A leucine lies across an exposed strand of this target, a sulfur carrier protein from an unclassified Mycobacterium. Small residues sit beside it, and arginines line the nearby loops. Facing this site is a helical minibinder of 89 residues.

Target sequence: MSDTVGHDGPNGAGDDGPAVITVNGRRMWVGDNVTVALLLESLGCPARGVAVALNRAVLPRSAWQTKLSDGARLEVLTAVQDG

Starting binder: NKKKITKKEKKKIKKLFKEAYELIKKARKILKKLYKEAKSAEEKRKIYRLMLRVELLAAILYEAAEEEDEELAESVIKQLKRIIKILEN

Predicted structure:
Amino acid sequence: MSDTVGHDGPNGAGDDGPAVITVNGRRMWVGDNVTVALLLESLGCPARGVAVALNRAVLPRSAWQTKLSDGARLEVLTAVQDG
Amino acid sequence: NKKKITKKEKKKIKKLFKEAYELIKKARKILKKLYKEAKSAEEKRKIYRLMLRVELLAAILYEAAEEEDEELAESVIKQLKRIIKILEN
Repeated sequence: MSDTVGHDGPNGAGDDGPAVITVNGRRMWVGDNVTVALLLESLGCPARGVAVALNRAVLPRSAWQTKLSDGARLEVLTAVQDG
Repeated sequence: NKKKITKKEKKKIKKLFKEAYELIKKARKILKKLYKEAKSAEEKRKIYRLMLRVELLAAILYEAAEEEDEELAESVIKQLKRIIKILEN
């Protein structure tokens, strides 16, 4: 859980609090205005061999500037060998 | 890294992508049938997530084809074969 893209102490469960999303079945907190591209970068995803589905639809790379809303579901797949 | 590819290497790469494409078609067919036959919402959701993973692999395969990236295509093939074996067991 944790300590990655999250931030401590949201101002309550209010209107401009952090969004809770799911990535590959795991819930995580993301800040306001976080895009798919920014999330992938923060997760350390490689520059190539990455594909994303947002809310049950493949999201082309040209649309990775899409902002993540509360309840968004992402499936992220990488195919680059890392060792 | 793909500065100059021999004719022989290009033929090998083409054969590799053809194999990957056939695996995608096979996985899609199996998953579509399983989705139709699924009896619960939970089962449908699990199958749909696998269908999404196959489509994500297809998207990566397209990238690999444009870049003539043999290693990426081999990784896609490996993941597709694993999915198909699970589905056919």

All structures and binding effects here are predicted by a model, and none is an experimental result.

That leucine is the target's Leu77. The binder's second helix lays Leu52, Leu56, Leu57 and Ile60 along the strands that carry it and Ala51, while the third helix brings Leu72 and Ser75 to the target's Ala79. Mutations always refer to the binder, and each mutant is made from and compared with the parent, the best design so far.

Problem: What does I60W+L72F do to the starting design?

Solution: It is predicted to be very harmful. In the parent, binder Ile60 fits against the target's Gly49, Val50, Ala51, Leu77 and Ala79, and binder Leu72 covers Gly49 and Ala79. The mutant cannot be placed reliably, perhaps because the aromatic rings crowd this shared patch.

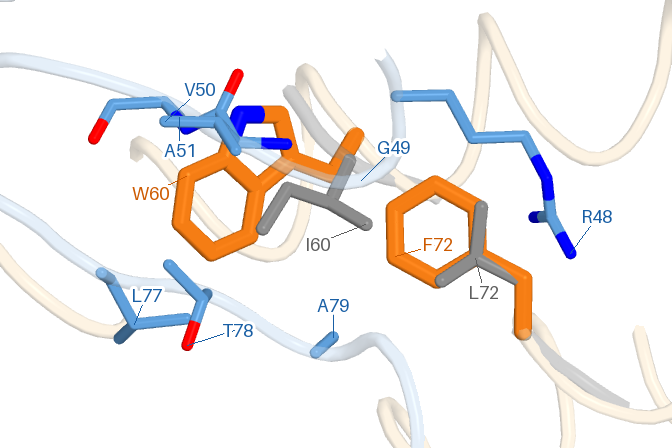
I60W+L72F overlaid on the parent's pose near target Gly49, Ala51 and Ala79, with old side chains gray, new ones orange and target residues blue. Dashes in these pictures mark polar contacts in a single prediction; the text follows the consensus of the predictions, so the two can differ.

Problem: How does Y48T+L72E fare?

Solution: The modelled interaction gets much weaker. Binder Tyr48 lies against target Arg56 and hydrogen bonds to its backbone, whereas the short threonine makes no lasting contact. Glutamate at 72 keeps target Ala79 but loses Gly49. Either loss could contribute.

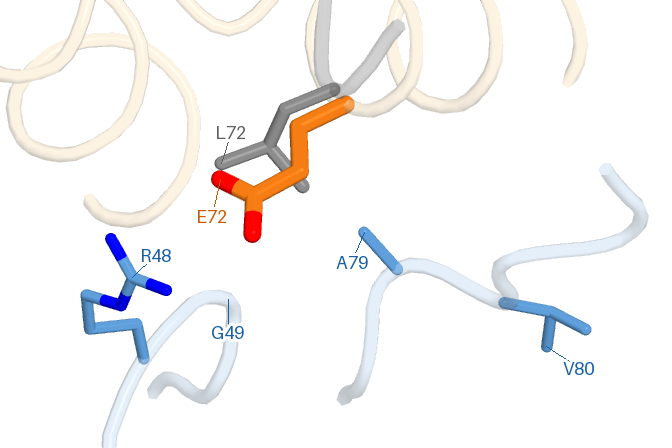
L72E beside target Arg48, Gly49, Ala79 and Val80.

Problem: What happens with L52V+L57E+E71A?

Solution: The calculation strongly disfavors it, and no dependable pose emerges. Binder Leu52 normally meets target Ala53 and Arg56, and Leu57 meets target Leu77; binder Glu71 has no regular partner. Shortening one leucine and charging the other plausibly spoils the nonpolar face.

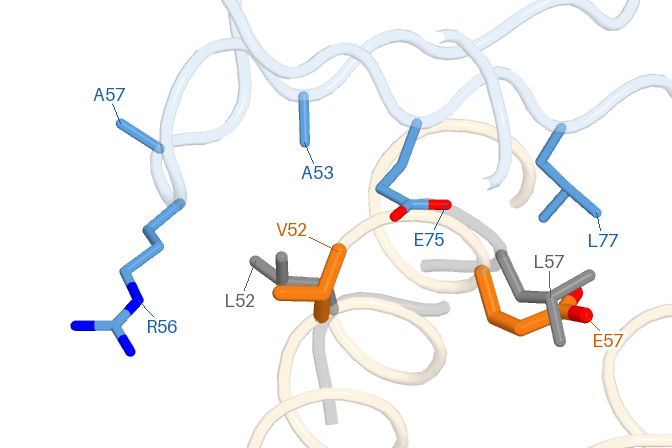
L52V and L57E with target Ala53, Arg56 and Leu77.

Problem: Where does R45L+E63D land?

Solution: It underperforms in silico. Neither residue at binder position 45 holds onto the target. Aspartate at 63 preserves the salt bridge to target Arg61 but gives up glutamate's hydrogen bond to the Gly49 backbone, so its shorter reach is the likelier cause.

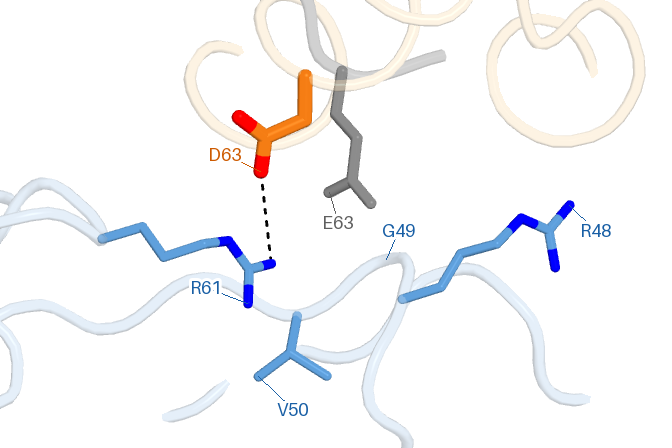
E63D near target Arg48, Gly49 and Arg61.

Problem: How does I60L+L72E compare with the parent?

Solution: It is inferior by the score. Leucine at binder position 60 trades target Leu77 for Thr78, and glutamate at 72 only grazes Gly49 and Ala79. Looser packing at both positions may be responsible.

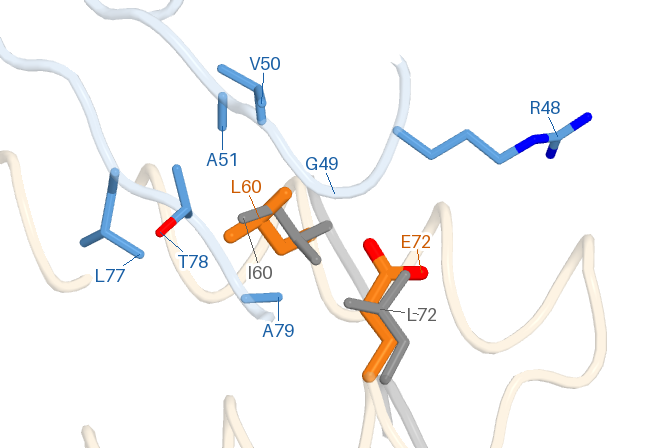
I60L+L72E with target Gly49, Leu77, Thr78 and Ala79.

Problem: What comes of L52I+R53I+E63L?

Solution: This mutant falls far behind in silico, with its placement left uncertain. It removes the charges that pair binder Arg53 with target Glu75 and binder Glu63 with target Arg61, and reshapes the side chain facing target Ala53. Nonpolar replacements cannot form salt bridges, although the blame cannot be divided.

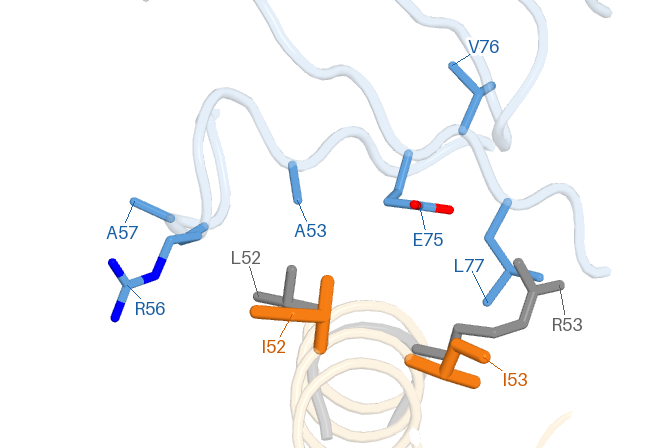
L52I and R53I near target Ala53, Arg56, Glu75 and Leu77.

Problem: What is the effect of L52F+L56A+L72I?

Solution: The prediction is severely harmful, and the binder finds no clear position. Binder Leu56 sits mid-interface, against target Ala51, Val52, Ala53, Val58, Glu75 and Leu77. Alanine probably leaves a hollow there, though the ring at 52 or the altered branching at 72 may also hurt.

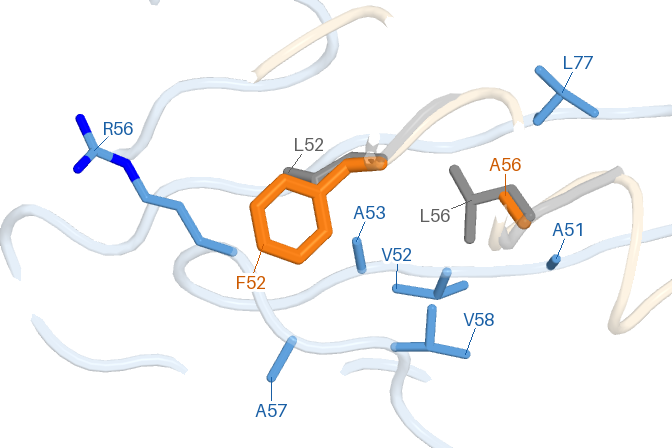
L56A and L52F with target Ala51, Ala53, Arg56 and Leu77.

Problem: How does the calculation treat L56K+L72M?

Solution: It is heavily disfavored and yields no trustworthy complex. Methionine keeps binder position 72 nonpolar beside target Gly49 and Ala79, but lysine brings a charge to the mostly nonpolar patch under Leu56. Burying that charge is likely costly, even with target Glu75 nearby.

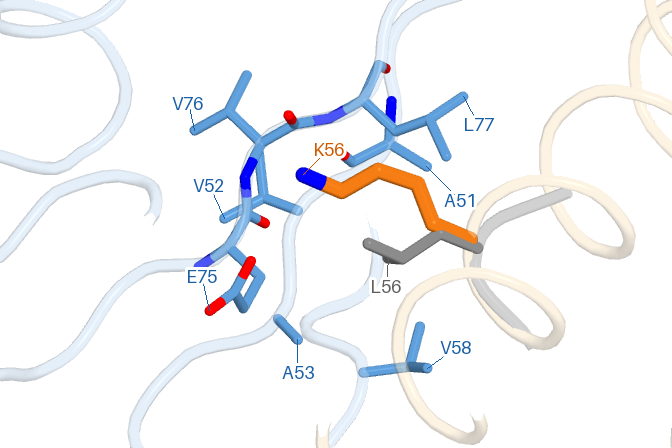
L56K overlaid on the parent's pose, among target Ala51, Val58, Glu75 and Leu77.

Problem: What does R53K+L57V bring?

Solution: The modelled interaction gets weaker. Both new side chains still touch target Leu77, but lysine lacks the salt bridge that binder Arg53 makes with target Glu75. That loss, or valine's smaller surface, could explain the drop.

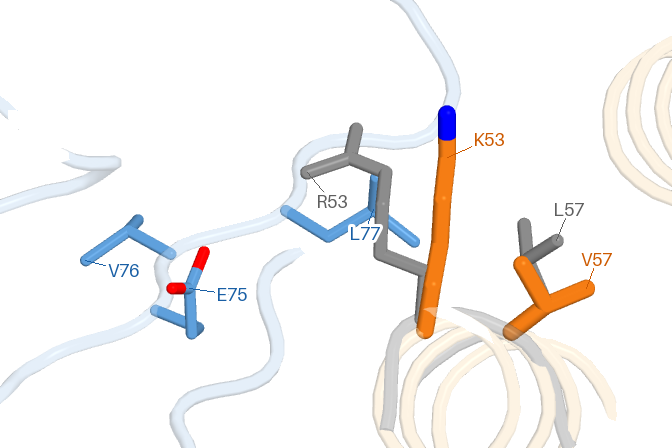
R53K+L57V beside target Glu75 and Leu77.

Problem: How does L56V+L57A turn out?

Solution: It is far inferior by the score, with no settled pose. Both binder leucines touch target Leu77 in the parent, and shrinking them together presumably strips much of its cover.

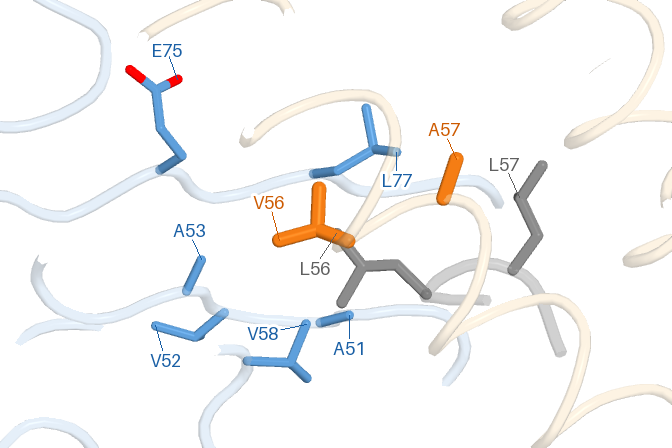
L56V+L57A with target Ala51, Ala53, Val58 and Leu77.

Problem: What follows from R49D+A59V?

Solution: The pair is predicted to be helpful and becomes the parent. Reversing the charge at binder position 49 swaps a salt bridge with target Glu75 for one with target Arg56. Valine at 59 rests on target Ala51, which alanine only brushed, while binder Leu56 loses touch with Glu75. The new charge pairing, the fuller packing or both may account for the gain.

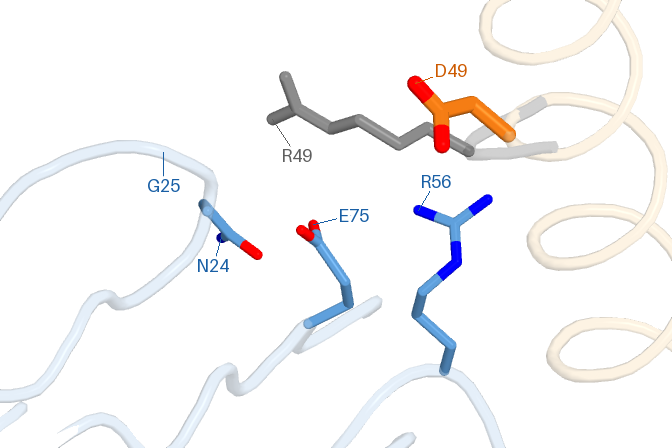
R49D with target Arg56 and Glu75.

Problem: Does D69Y+K78M change the picture?

Solution: It is predicted to be harmless but no real help, so the parent stays. In the binder's loop, Tyr69 leans on target Arg48 in place of aspartate's salt bridge, possibly an even trade. Methionine at 78 just skims target Gln81, where lysine had no stable contact.

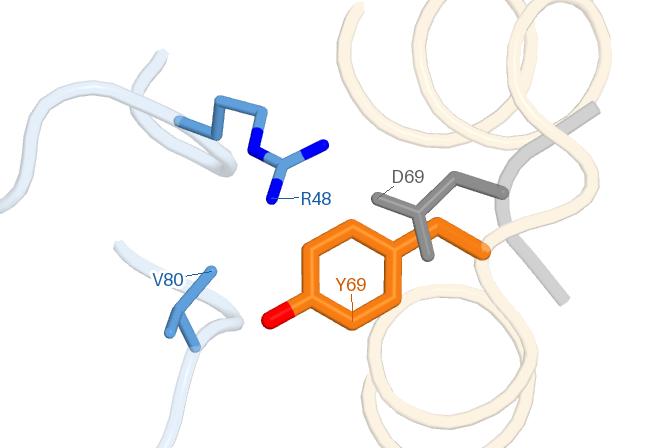
D69Y near target Arg48 and Val80.

Problem: What about L56R+E63M+R82H?

Solution: It underperforms badly in silico and cannot be positioned with confidence. Arginine puts a large charged group where binder Leu56 meets target Ala51 and Leu77, and methionine at 63 cannot form a salt bridge with target Arg61. These are likelier causes than the change at binder Arg82, which has no persistent contact.

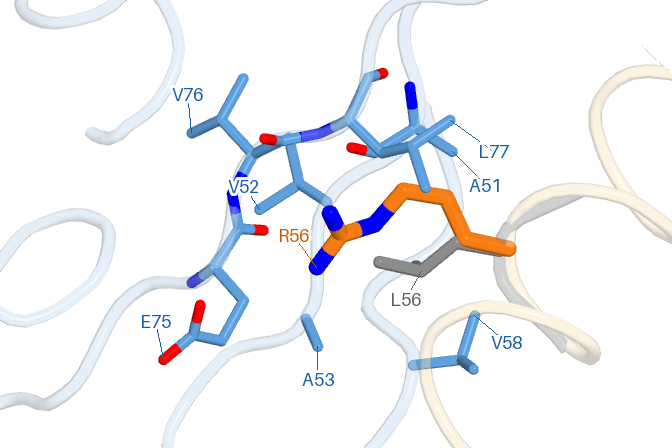
L56R overlaid on the parent's pose, among target Ala51, Ala53, Val58 and Leu77.

Problem: How does R45E+L72R+S75N perform?

Solution: The calculation favors it, and all three mutations carry forward. Binder position 45, previously unengaged, now forms salt bridges with target Arg56 and Arg73. Binder Asn75 stays against target Ala79, with the backbone hydrogen bond moving from Ala79 to Val80.

Binder Arg72 keeps Gly49 and Ala79, loses Val80 and presses against target Arg48 despite their like charges. Binder Asp69 also loses its salt bridge to Arg48. The gains at 45 and 75 may outweigh a cost here, but no mutation is tested alone.

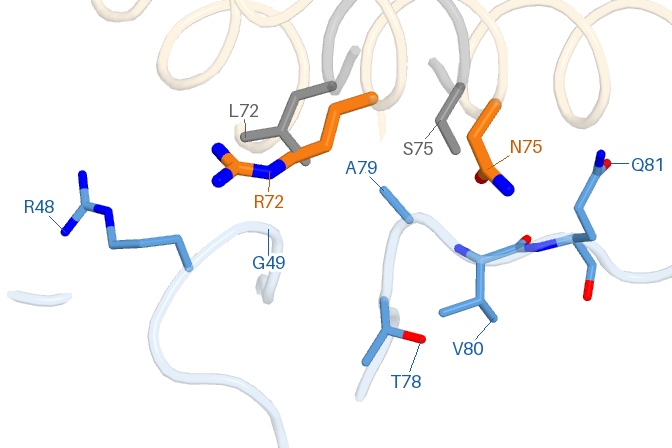
L72R and S75N with target Arg48, Gly49, Ala79 and Val80.

Problem: What does R53K+K78S do to this parent?

Solution: The modelled interaction is essentially unchanged, and the parent is kept. Lysine at 53 touches target Leu77 as arginine does, and neither residue at binder position 78 engages the target. Binder Arg53 no longer pairs with target Glu75 in this parent, which may be why lysine is now tolerated.

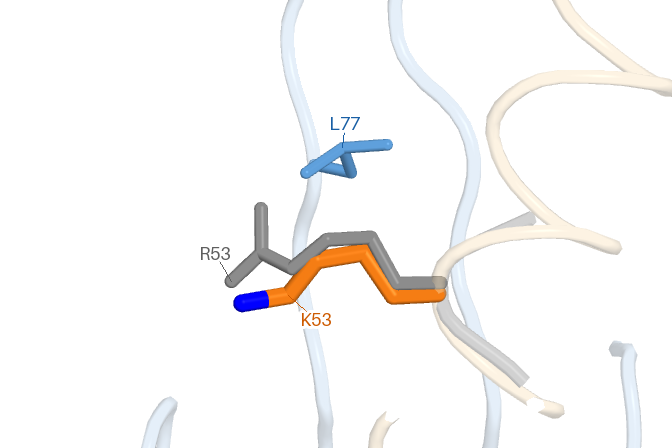
R53K beside target Leu77.

Problem: Where does E67D+E71G stand?

Solution: It outperforms the parent in silico and replaces it. Binder Asp67 retains glutamate's salt bridge to target Arg48, and Gly71 lightly touches target Gln81. The clearer change is indirect: target Asp82 gains a hydrogen bond from binder Asn75 and a salt bridge from binder Lys78. Removing the glutamate at 71 may let this acidic stretch of the target approach.

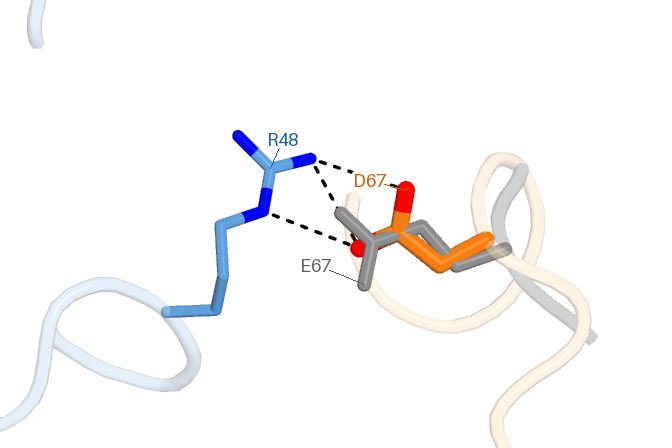
E67D with target Arg48.

Problem: What results from I60L+E68N?

Solution: It is predicted to be harmful. Leucine at 60 meets the same target residues as isoleucine, and binder position 68 stays out of contact, so the local contacts do not explain it. Elsewhere, binder Asn75 loses its bond to target Asp82, binder Asp49 nears the like charge of target Glu75, and binder Arg72 shifts from target Arg48 to Gly49. Leucine's different branching may nudge the whole binder.

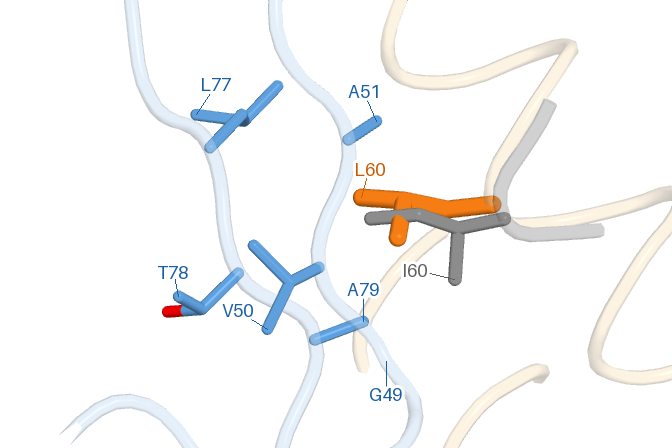
I60L with target Gly49, Ala51, Leu77 and Ala79.

Problem: How does R53I+V59F+G71Q measure up?

Solution: It is much inferior by the score. Isoleucine at 53 hardly reaches target Leu77, phenylalanine at 59 extends past target Ala51 to Pro60, and glutamine at 71 only grazes target Gln81. Binder Asn75 loses its packing against target Val80 and its bond to Asp82, while binder Arg72 leaves target Arg48. The added bulk may lever the partners apart.

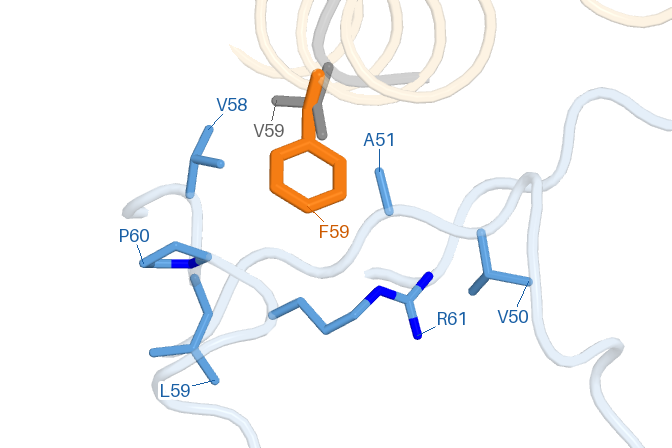
V59F near target Ala51, Val58 and Pro60.

Problem: What is the verdict on L56M+E63I?

Solution: The calculation sharply disfavors it and gives no credible pose. Methionine keeps binder position 56 nonpolar but changes its shape. Isoleucine cannot reproduce binder Glu63's salt bridges to target Arg48 and Arg61, or its hydrogen bond to the Gly49 backbone. Either change could be responsible.

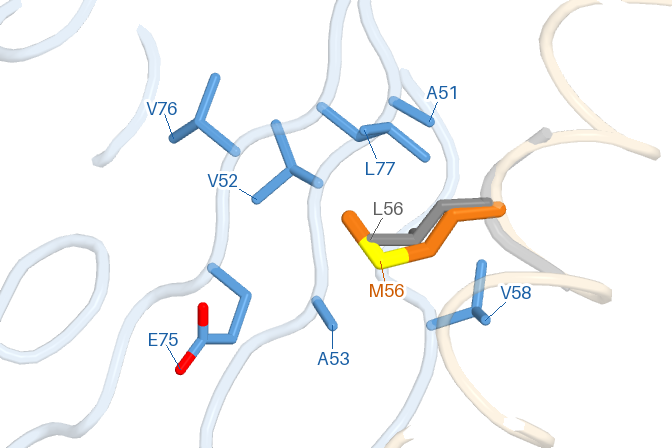
L56M with target Ala51, Ala53, Val58 and Leu77.

The best design overall carries R45E+R49D+A59V+E67D+E71G+L72R+S75N. It is far superior to the start by the score, and its interface is predicted with confidence.

Final binder: NKKKITKKEKKKIKKLFKEAYELIKKARKILKKLYKEAKSAEEKEKIYDLMLRVELLAVILYEAAEDEDEGRAENVIKQLKRIIKILEN

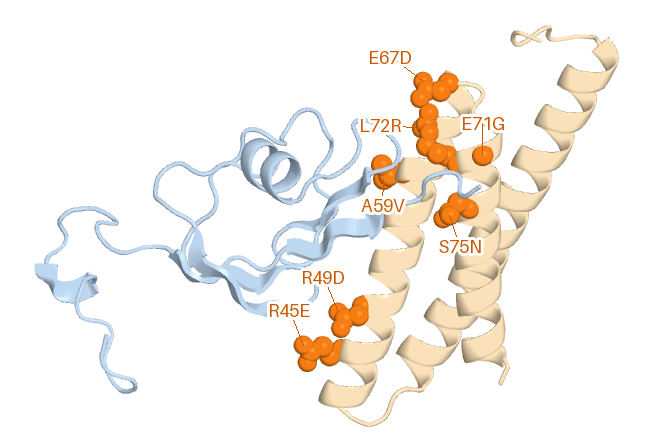
The final complex, with the target pale blue, the binder pale orange and side chains that differ from the start as orange spheres.

The predictions favor a closely fitted, aliphatic center over the target's Ala51, Ala53 and Leu77. The binder supplies it with leucines at 52, 56 and 57, valine at 59 and isoleucine at 60. Every mutant that replaces Leu56 loses its pose, and even leucine at 60 accompanies a decline, although these changes always come with others.

Around that center, the predictions favor acids facing the target's arginines. Binder Glu45 and Asp49 pair with Arg56, which binder Tyr48 also holds. Binder Glu63 reaches Arg48, Arg61 and the Gly49 backbone, with binder Asp67 joining it at Arg48. On the third helix, the favored design has glycine at 71 and uses Asn75, Lys78 and Gln79 for polar contacts along the target's Thr78 to Asp82.

The changes to avoid, by these predictions, are charges or smaller side chains in place of the central leucines, aromatic bulk at binder positions 59 and 60, and a shorter or nonpolar residue in place of binder Glu63.